# Designing a minibinder against ribosomal protein uL18

The surface this binder covers on uL18, a protein of the large ribosomal subunit, is built from loops, short stretches of helix and the end of a strand. It is largely polar, with several basic side chains. The binder, 66 residues long, meets it mainly with its third helix and a little of its first. All structures and binding effects described here come from computation, and none has been measured.

Target sequence: MNRLPFRRRREGKTDYRKRLALLKSGRPRVVVRKSNKNIRVQFAVYDVTGDKIVTSAIGSELKKYGWDYSLSNTPAAYLTGLLAGKKALKKGIKEGVLDIGLYTPRKGARIFAALKGVVDAGIEVPYGEEIVPSEDRLYGKHISEEVAEKVEEIKGKIEEEYE

Starting binder: QYENLSREELRRRFERAYALYRDVLLSNFGPGLSKEALFELIFKNENAREDFFETVEDADEEAARQ

A model of the two together, with the target as the first chain:
């Protein structure tokens, strides 16, 4: 029986070509993952024993800034990305490459809202601007003006905390 | 992506999604919205429509994993 120092038996769930290209870049990966109830943004660096997570943010952390809305909609993704990027800057990370795993890169998807937040925090990440949701979606103006005002308020709180 | 859906086609997709994922949809768009108010928002506002279809696609994928 072969020994598996890694999870090789689940290899079919990994795009080896994409993963190899990301690892070869040598830059921290901005790992974005989503579910119906939350979104997570992690900064990972390659290590021979596995990925090392340097810092991260999840949507539920937005509650401490007064966010009372969905933790996984487009504005929540944006704010979570902003928070993760600010944490990363504090840890000395200044750039990265996006890693969305097996997600299909659809124009305007929430994963790109999170990426925009990371970039707005000050992290240099290559991306095509056309794939990012419109500003109205990022701030939730399509939901209500009250949501958009809260997004601006919380963005300011995050920016102030990490000055 | 969904630019050319008729009202009838959107209604059919909305009815399915609302039956399956009402709580997620109301959470994302406003818990106090009536079913018809939510449909009208999605029909009239392109940004809301894009969020709706993304929400449904994500919910379908999550359900398939279970």
């Amino acid at each position: 029986m072969n020994r598996l120092p890694f999870r090789r038996r689940r290899e079919g769930k990994t795009d080896y070509r994409k993963r190899l290209a990301l690892l070869k870049s040598g830059r921290p990966r901005v790992v974005v993952r989503k579910s119906n109830k939350n979104i997570r943004v992690q900064f990972a660096v390659y290590d021979v024993t596995g990925d090392k997570i340097v810092t991260s943010a999840i949507g539920s952390e937005l509650k401490k800034y007064g966010w009372d809305y969905s933790l996984s909609n487009t504005p929540a993704a944006y704010l979570t990305g902003l928070l993760a990027g600010k944490k990363a800057l504090k840890k000395g990370i200044k750039e990265g490459v996006l890693d969305i795993g097996l997600y299909t890169p659809r124009k305007g998807a929430r994963i790109f809202a999170a990426l925009k937040g990371v970039v707005d925090a000050g992290i240099e990440v290559p991306y095509g601007e056309e794939i990012v949701p419109s500003e109205d979606r990022l701030y939730g103006k399509h939901i209500s003006e009250e949501v958009a005002e809260k997004v601006e308020e919380i963005k300011g709180k995050i920016e102030e905390e990490y000055e | 992506q969904y630019e050319n859906l008729s009202r009838e086609e959107l209604r059919r997709r909305f009815e399915r999604a609302y039956a399956l994922y009402r709580d997620v949809l109301l959470s994302n768009f406003g818990p106090g919205l009536s079913k018809e108010a939510l449909f009208e928002l999605i029909f009239k506002n392109e940004n809301a429509r894009e969020d709706f279809f993304e929400t449904v696609e994500d919910a379908d994928e999550e359900a398939a994993r279970q």

Each mutant is made from the baseline, the best design so far, and compared with it. Substitutions are always in the binder.

## R137 and the edges of the interface

The first mutant is N47→D, in helix 3, where the asparagine rests against target R137 and H142. Engagement of the target is predicted to stay about the same. The aspartate keeps both contacts, but binder E50 loses its salt bridge to R137, so the added charge seems to buy nothing overall. N47 stays.

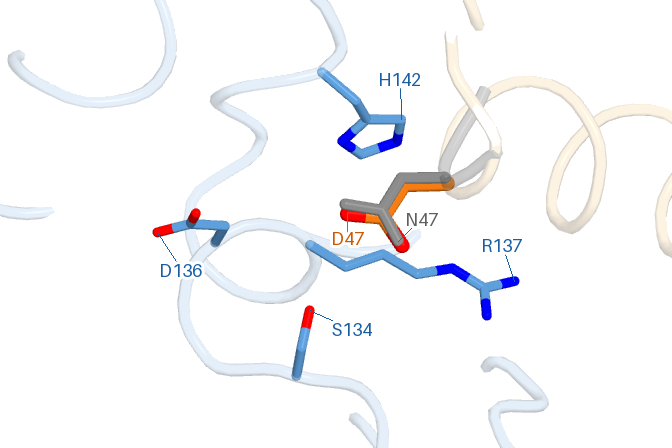
N47→D beside target S134, D136, R137 and H142, with the old side chain gray, the new one orange and target residues blue, as in all close-ups. The close-ups each come from a single predicted structure, whose polar contacts are dashed; only those that persist from model to model count as bonds in the text.

One turn along, E50→D shortens a glutamate that lies against target R137 and forms a salt bridge with it. In the model, this binder performs like the baseline. The aspartate only grazes R137, which suggests that the bridge contributes little. The substitution is set aside.

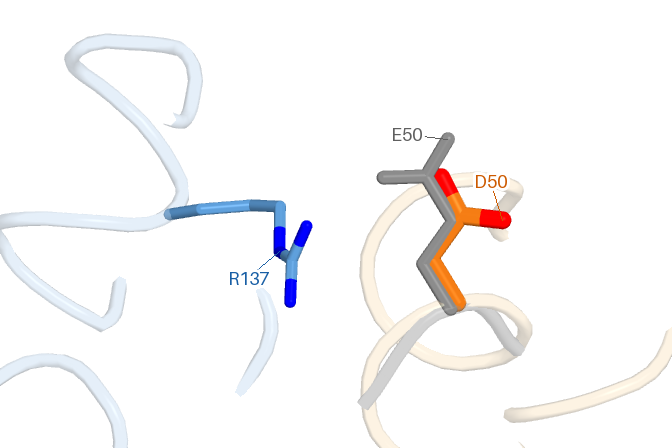
E50→D next to target R137.

Q1→E + S27→E alters a loop residue with no lasting target contact and a helix 1 serine that just brushes target S70. The pair gives essentially no change in predicted affinity. E1 remains free and E27 settles against S70, while binder N28 loses contact with target N73 and binder D51 loses its hydrogen bond to target T74. Gains and losses may cancel, and neither substitution is kept.

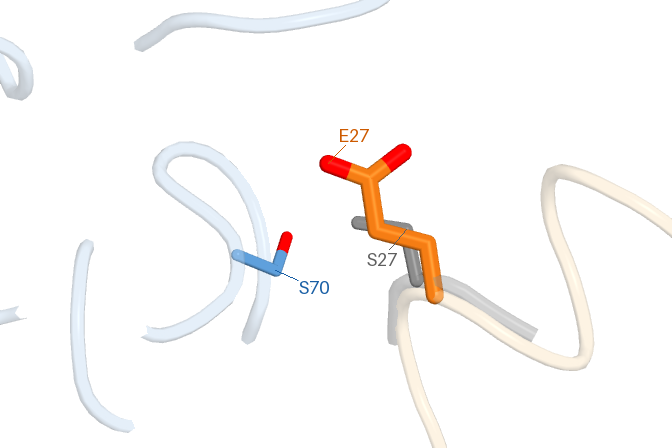
S27→E next to target S70.

N47→D + A59→L combines the change beside target R137 and H142 with a larger side chain at a helix 3 alanine that lightly touches target N36. The computed result is poorer binding. No reliable bound arrangement emerges, so contacts cannot explain the loss. Since N47→D alone is neutral on this baseline, suspicion falls on the leucine or the combination. Both are dropped.

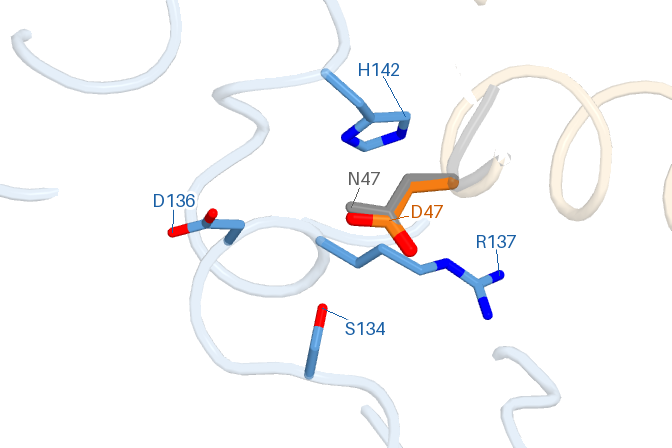
The N47→D substitution of this pair, with target S134, D136, R137 and H142.

## Helix 1 and the middle of helix 3

L20→K replaces a helix 1 leucine that makes no sustained contact with the target. Predicted engagement strengthens. The lysine makes no such contact either, but helix 3 adjusts: binder D51 leans on target R137, and binder E54 and D58 gain salt bridges to target R106, while E54 gives up its bridge to R137 and its packing against target R110. The effect is presumably indirect, perhaps a change in how the helices sit together. K20 enters the baseline.

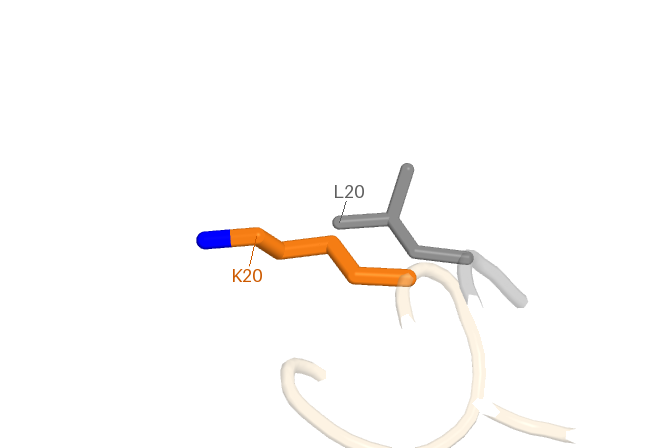
L20→K, with no target residue near enough to be drawn.

E50→D is now made alongside K20, again shortening the glutamate paired with target R137. This binder is predicted to outperform the baseline. D50 hardly reaches R137, and farther down the helix binder E61 gains a hydrogen bond to the backbone of target T104. The local contacts do not explain the gain, though a small shift of the helix might. D50 is kept, showing that a substitution's effect can depend on the rest of the sequence.

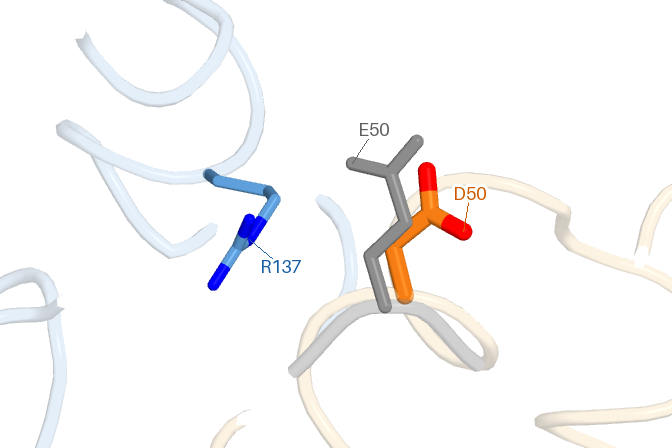
E50→D in the K20 binder, next to target R137.

## The end of helix 3

E61→D shortens a glutamate that forms salt bridges with target K34 and R106, lies against target Y103 and hydrogen-bonds to the T104 backbone. The mutant shows a large loss in predicted affinity. D61 retains only a glancing contact with R106. Binder E57 picks up a bridge to that arginine, but binder E54 loses one. The charge is unchanged, so the likely problem is reach: with one methylene fewer, the carboxylate falls short of its partners. E61 stays.

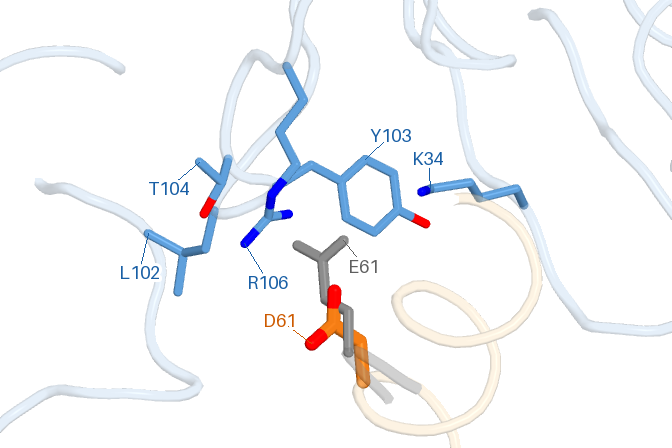
E61→D among target K34, L102, Y103, T104 and R106.

A59→L + E61→R enlarges the alanine near target N36 and reverses the charge that links target K34 and R106. The outcome is much poorer modelled binding, and the binder finds no convincing placement. An arginine between two basic residues would be expected to repel them, but this pair cannot separate that effect from the leucine's. Neither is retained.

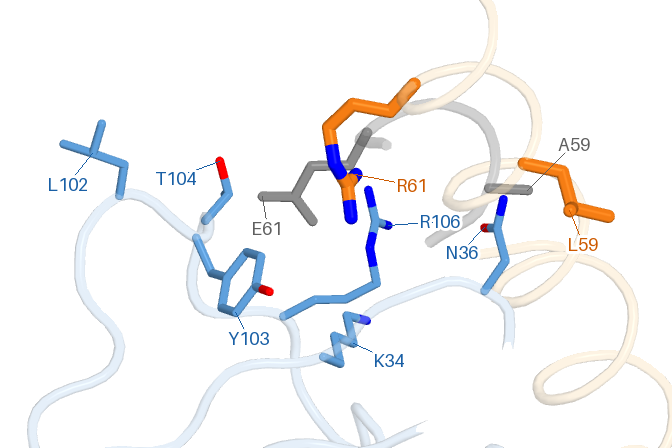
A59→L + E61→R, with target K34, N36, L102, Y103, T104 and R106.

V24→A + E62→P changes two residues that flank target N36. V24 presses on it from helix 1, while E62 contacts target S35 and N36 and hydrogen-bonds to the N36 backbone. Predicted engagement falls sharply. Neither new residue holds a target contact, and binder N28 and D51 lose hydrogen bonds to target S70 and T74, although binder E54 gains bonds to target R110 and R137. Alanine may be too small and proline may distort the helix, but their shares of the loss are unknown. The baseline stands.

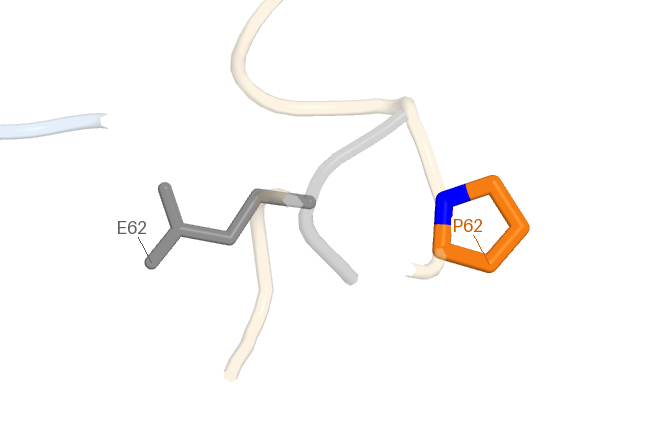
E62→P, with the old binder superimposed on the new pose and no target residue close enough to show.

## Around H142 and T74

N47→D returns on the baseline carrying K20 and D50, where N47 hydrogen-bonds to target S134 as well as touching R137 and H142. The model places this binder far below the baseline. D47 preserves those contacts but brings its negative charge close to target D136. Repulsion is a plausible cause, and this close approach does not appear in the first mutant, where the same substitution is harmless. N47 stays.

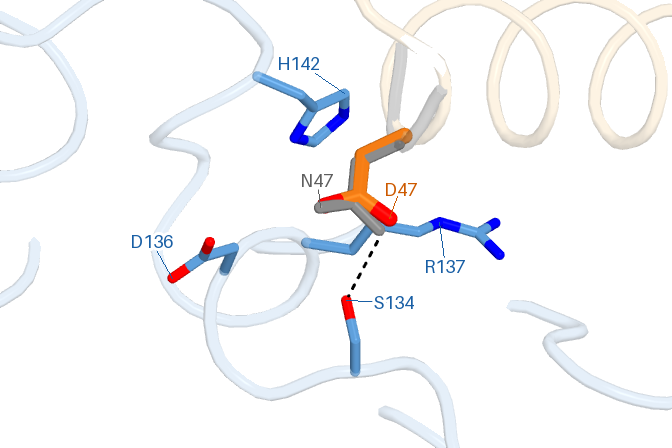
N47→D in the K20, D50 binder, with target S134, D136, R137 and H142.

D51→E lengthens an aspartate that hydrogen-bonds to target T74 and H142 and forms a salt bridge with R137. The mutant gains predicted affinity. E51 keeps those interactions and adds a hydrogen bond to the T74 backbone, packing against target N73 and T74, and a bridge to target R110. Nearby, binder E54 trades target R106 for K34, and binder A48 eases away from H142. The extra methylene probably lets the carboxylate sit deeper among its hydrogen-bond donors. E51 joins the baseline.

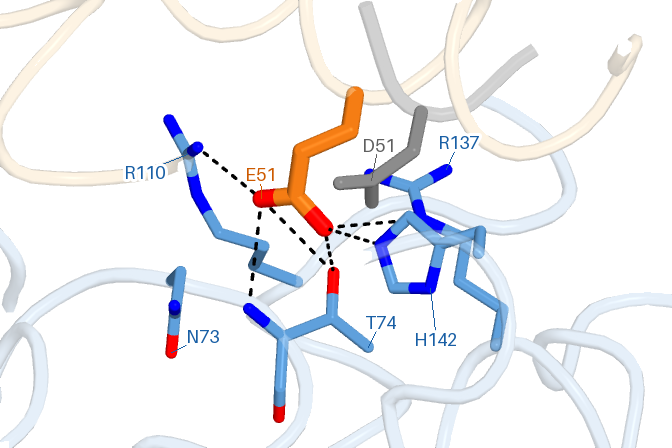
D51→E among target N73, T74, R110, R137 and H142.

A48→E puts a long acidic side chain in place of an alanine that now only skims target H142. Computed binding is much poorer. The complex is too uncertain to read contacts from, so either size or charge could be responsible. The substitution is discarded.

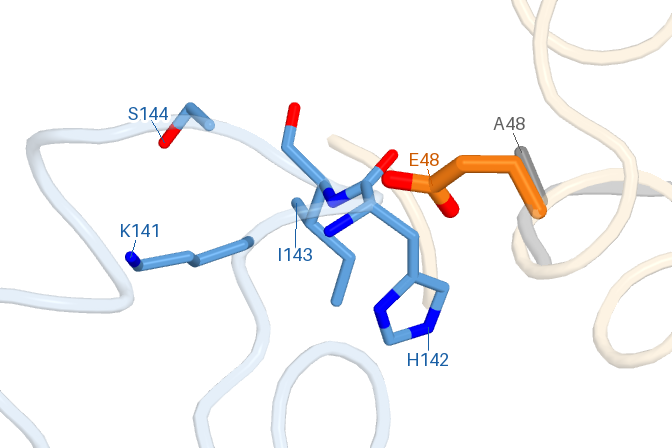
A48→E superimposed on the baseline's pose, with target K141, H142, I143 and S144.

A48→L gives the same position beside target H142 a nonpolar side chain. Predicted engagement again drops steeply, with no dependable docking arrangement. Because a charged and an uncharged replacement fare alike, the simplest inference is that the site needs a small residue, perhaps to let helix 3 approach closely. A48 stays.

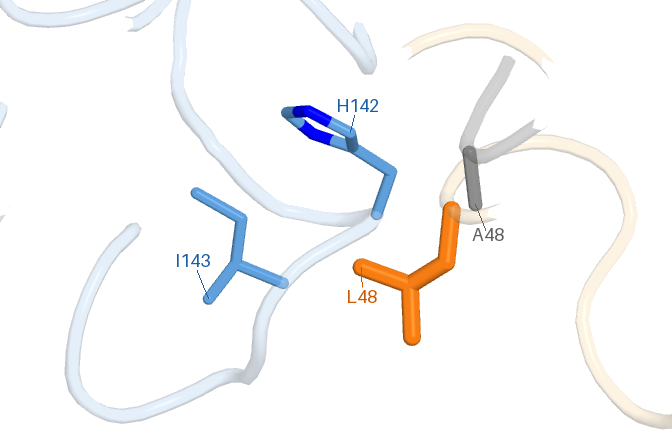
A48→L beside target H142 and I143.

## The basic residues along helix 3

E57→Y + D58→G removes two acids. E57 forms a salt bridge with target R106, and D58 forms bridges with target K34 and R110. This binder is computed to outperform the baseline. Y57 lies against R106, while G58 makes only faint contact with target K34, N36 and R110. Binder E54 now pairs with R106, binder E61 pairs with K34, and binder D50 settles against target R137, though a few contacts go, including binder N28's hydrogen bond to target S72.

An aromatic ring is a good partner for arginine's flat guanidinium group, and removing crowded acids may free the remaining ones to pair better. Neither substitution is tested alone, so they share the credit, and both are carried forward.

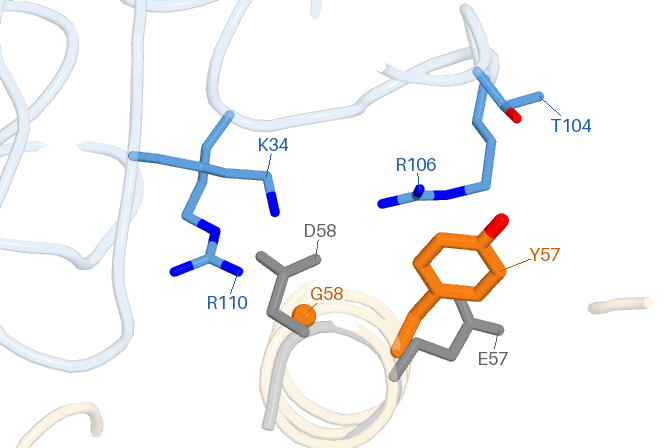
E57→Y + D58→G, with target K34, T104, R106 and R110.

D50→E restores the original glutamate where the aspartate now rests on target R137. There is no appreciable change in predicted affinity, even though the salt bridge returns. As in the earlier exchanges at this position, that bridge appears dispensable. D50 remains.

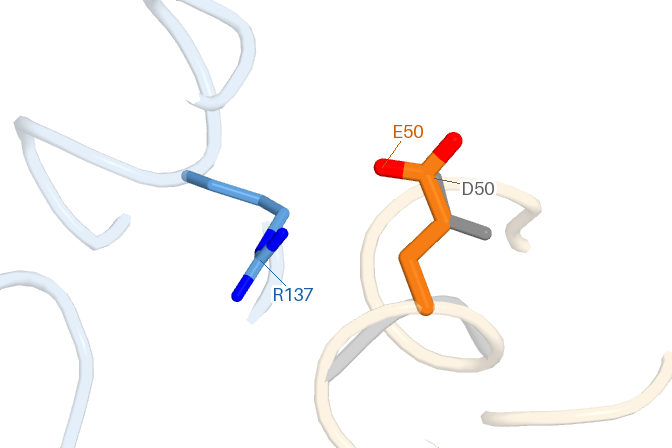
D50→E next to target R137.

E61→R, this time alone, replaces the glutamate bridging target K34 and R106. The result is far poorer predicted binding. R61 touches target Y103, but both salt bridges are gone. Taken with E61→D, this suggests that the position needs both a negative charge and glutamate's length. E61 is retained.

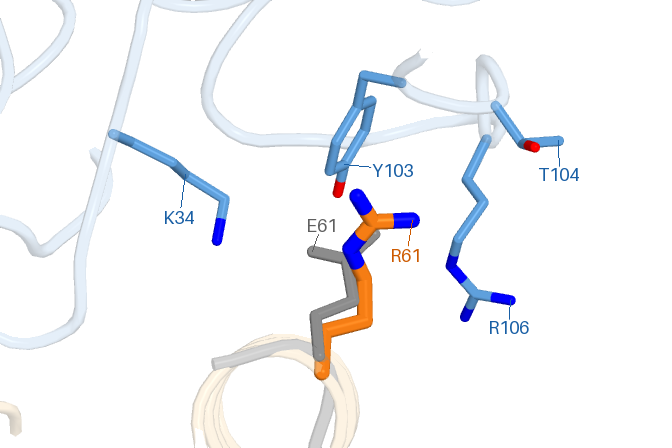
E61→R among target K34, Y103, T104 and R106.

E51→P + E62→A removes the glutamate bonded to target T74, R137 and H142, along with the one lying against target S35 and N36. Modelled engagement weakens greatly, and no trustworthy complex is obtained. Both carboxylates are lost, and a proline within helix 3 is likely to kink it, so the damage cannot be assigned to one cause. Neither substitution is kept.

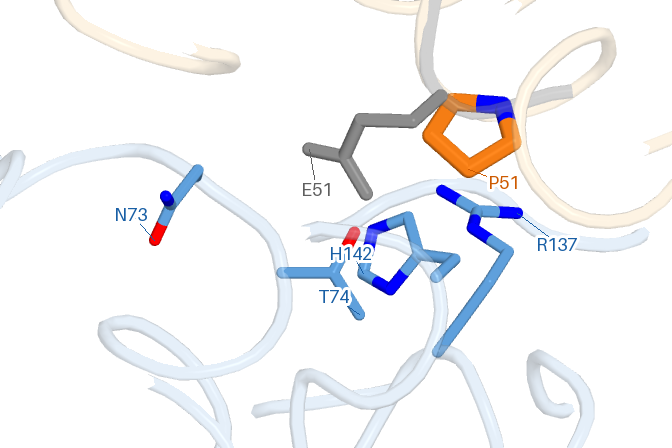
E51→P superimposed on the baseline's pose, with target N73, T74, R137 and H142.

## What uL18 wants from a binder

The best design carries L20→K + E50→D + D51→E + E57→Y + D58→G. It is predicted to bind far better than the starting binder, and its interface is modelled with confidence.

Final binder: QYENLSREELRRRFERAYAKYRDVLLSNFGPGLSKEALFELIFKNENARDEFFETVYGADEEAARQ

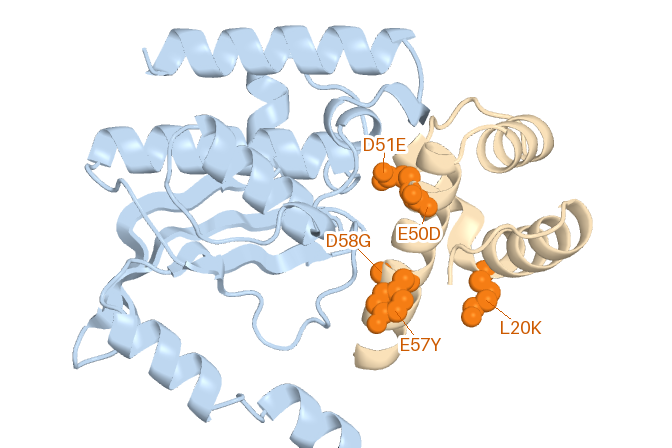
The final complex, with the target pale blue, the binder pale orange and side chains that differ from the start shown as orange spheres.

The predictions favor well-placed glutamates along helix 3. Binder E51 reaches target T74, R137 and H142, and binder E61 spans target K34 and R106. At both positions, glutamate does better than aspartate. Between them, binder E54 pairs with target R106 and R110, although it is never varied.

The edges are held by binder N47, a neutral side chain that hydrogen-bonds to target S134 and D136, and by binder V24 and E62 around target N36, which are tested only in double mutants. Binder N28, also unvaried, contacts target S70 and N73. The models further favor a small residue at binder position 48, tyrosine at 57 together with glycine at 58, and lysine at 20, away from the target. Position 50 accepts either acid, with aspartate ahead in one background.

The predictions argue against bulk at binder position 48, a shortened or positive side chain at 61, and an acid at 47 once it lies near target D136. Leucine at 59 and proline at 51 or 62 appear only in double mutants that fare worse, so they warrant caution. Basic as this surface is, the models reward an acid's position and reach more than the amount of negative charge.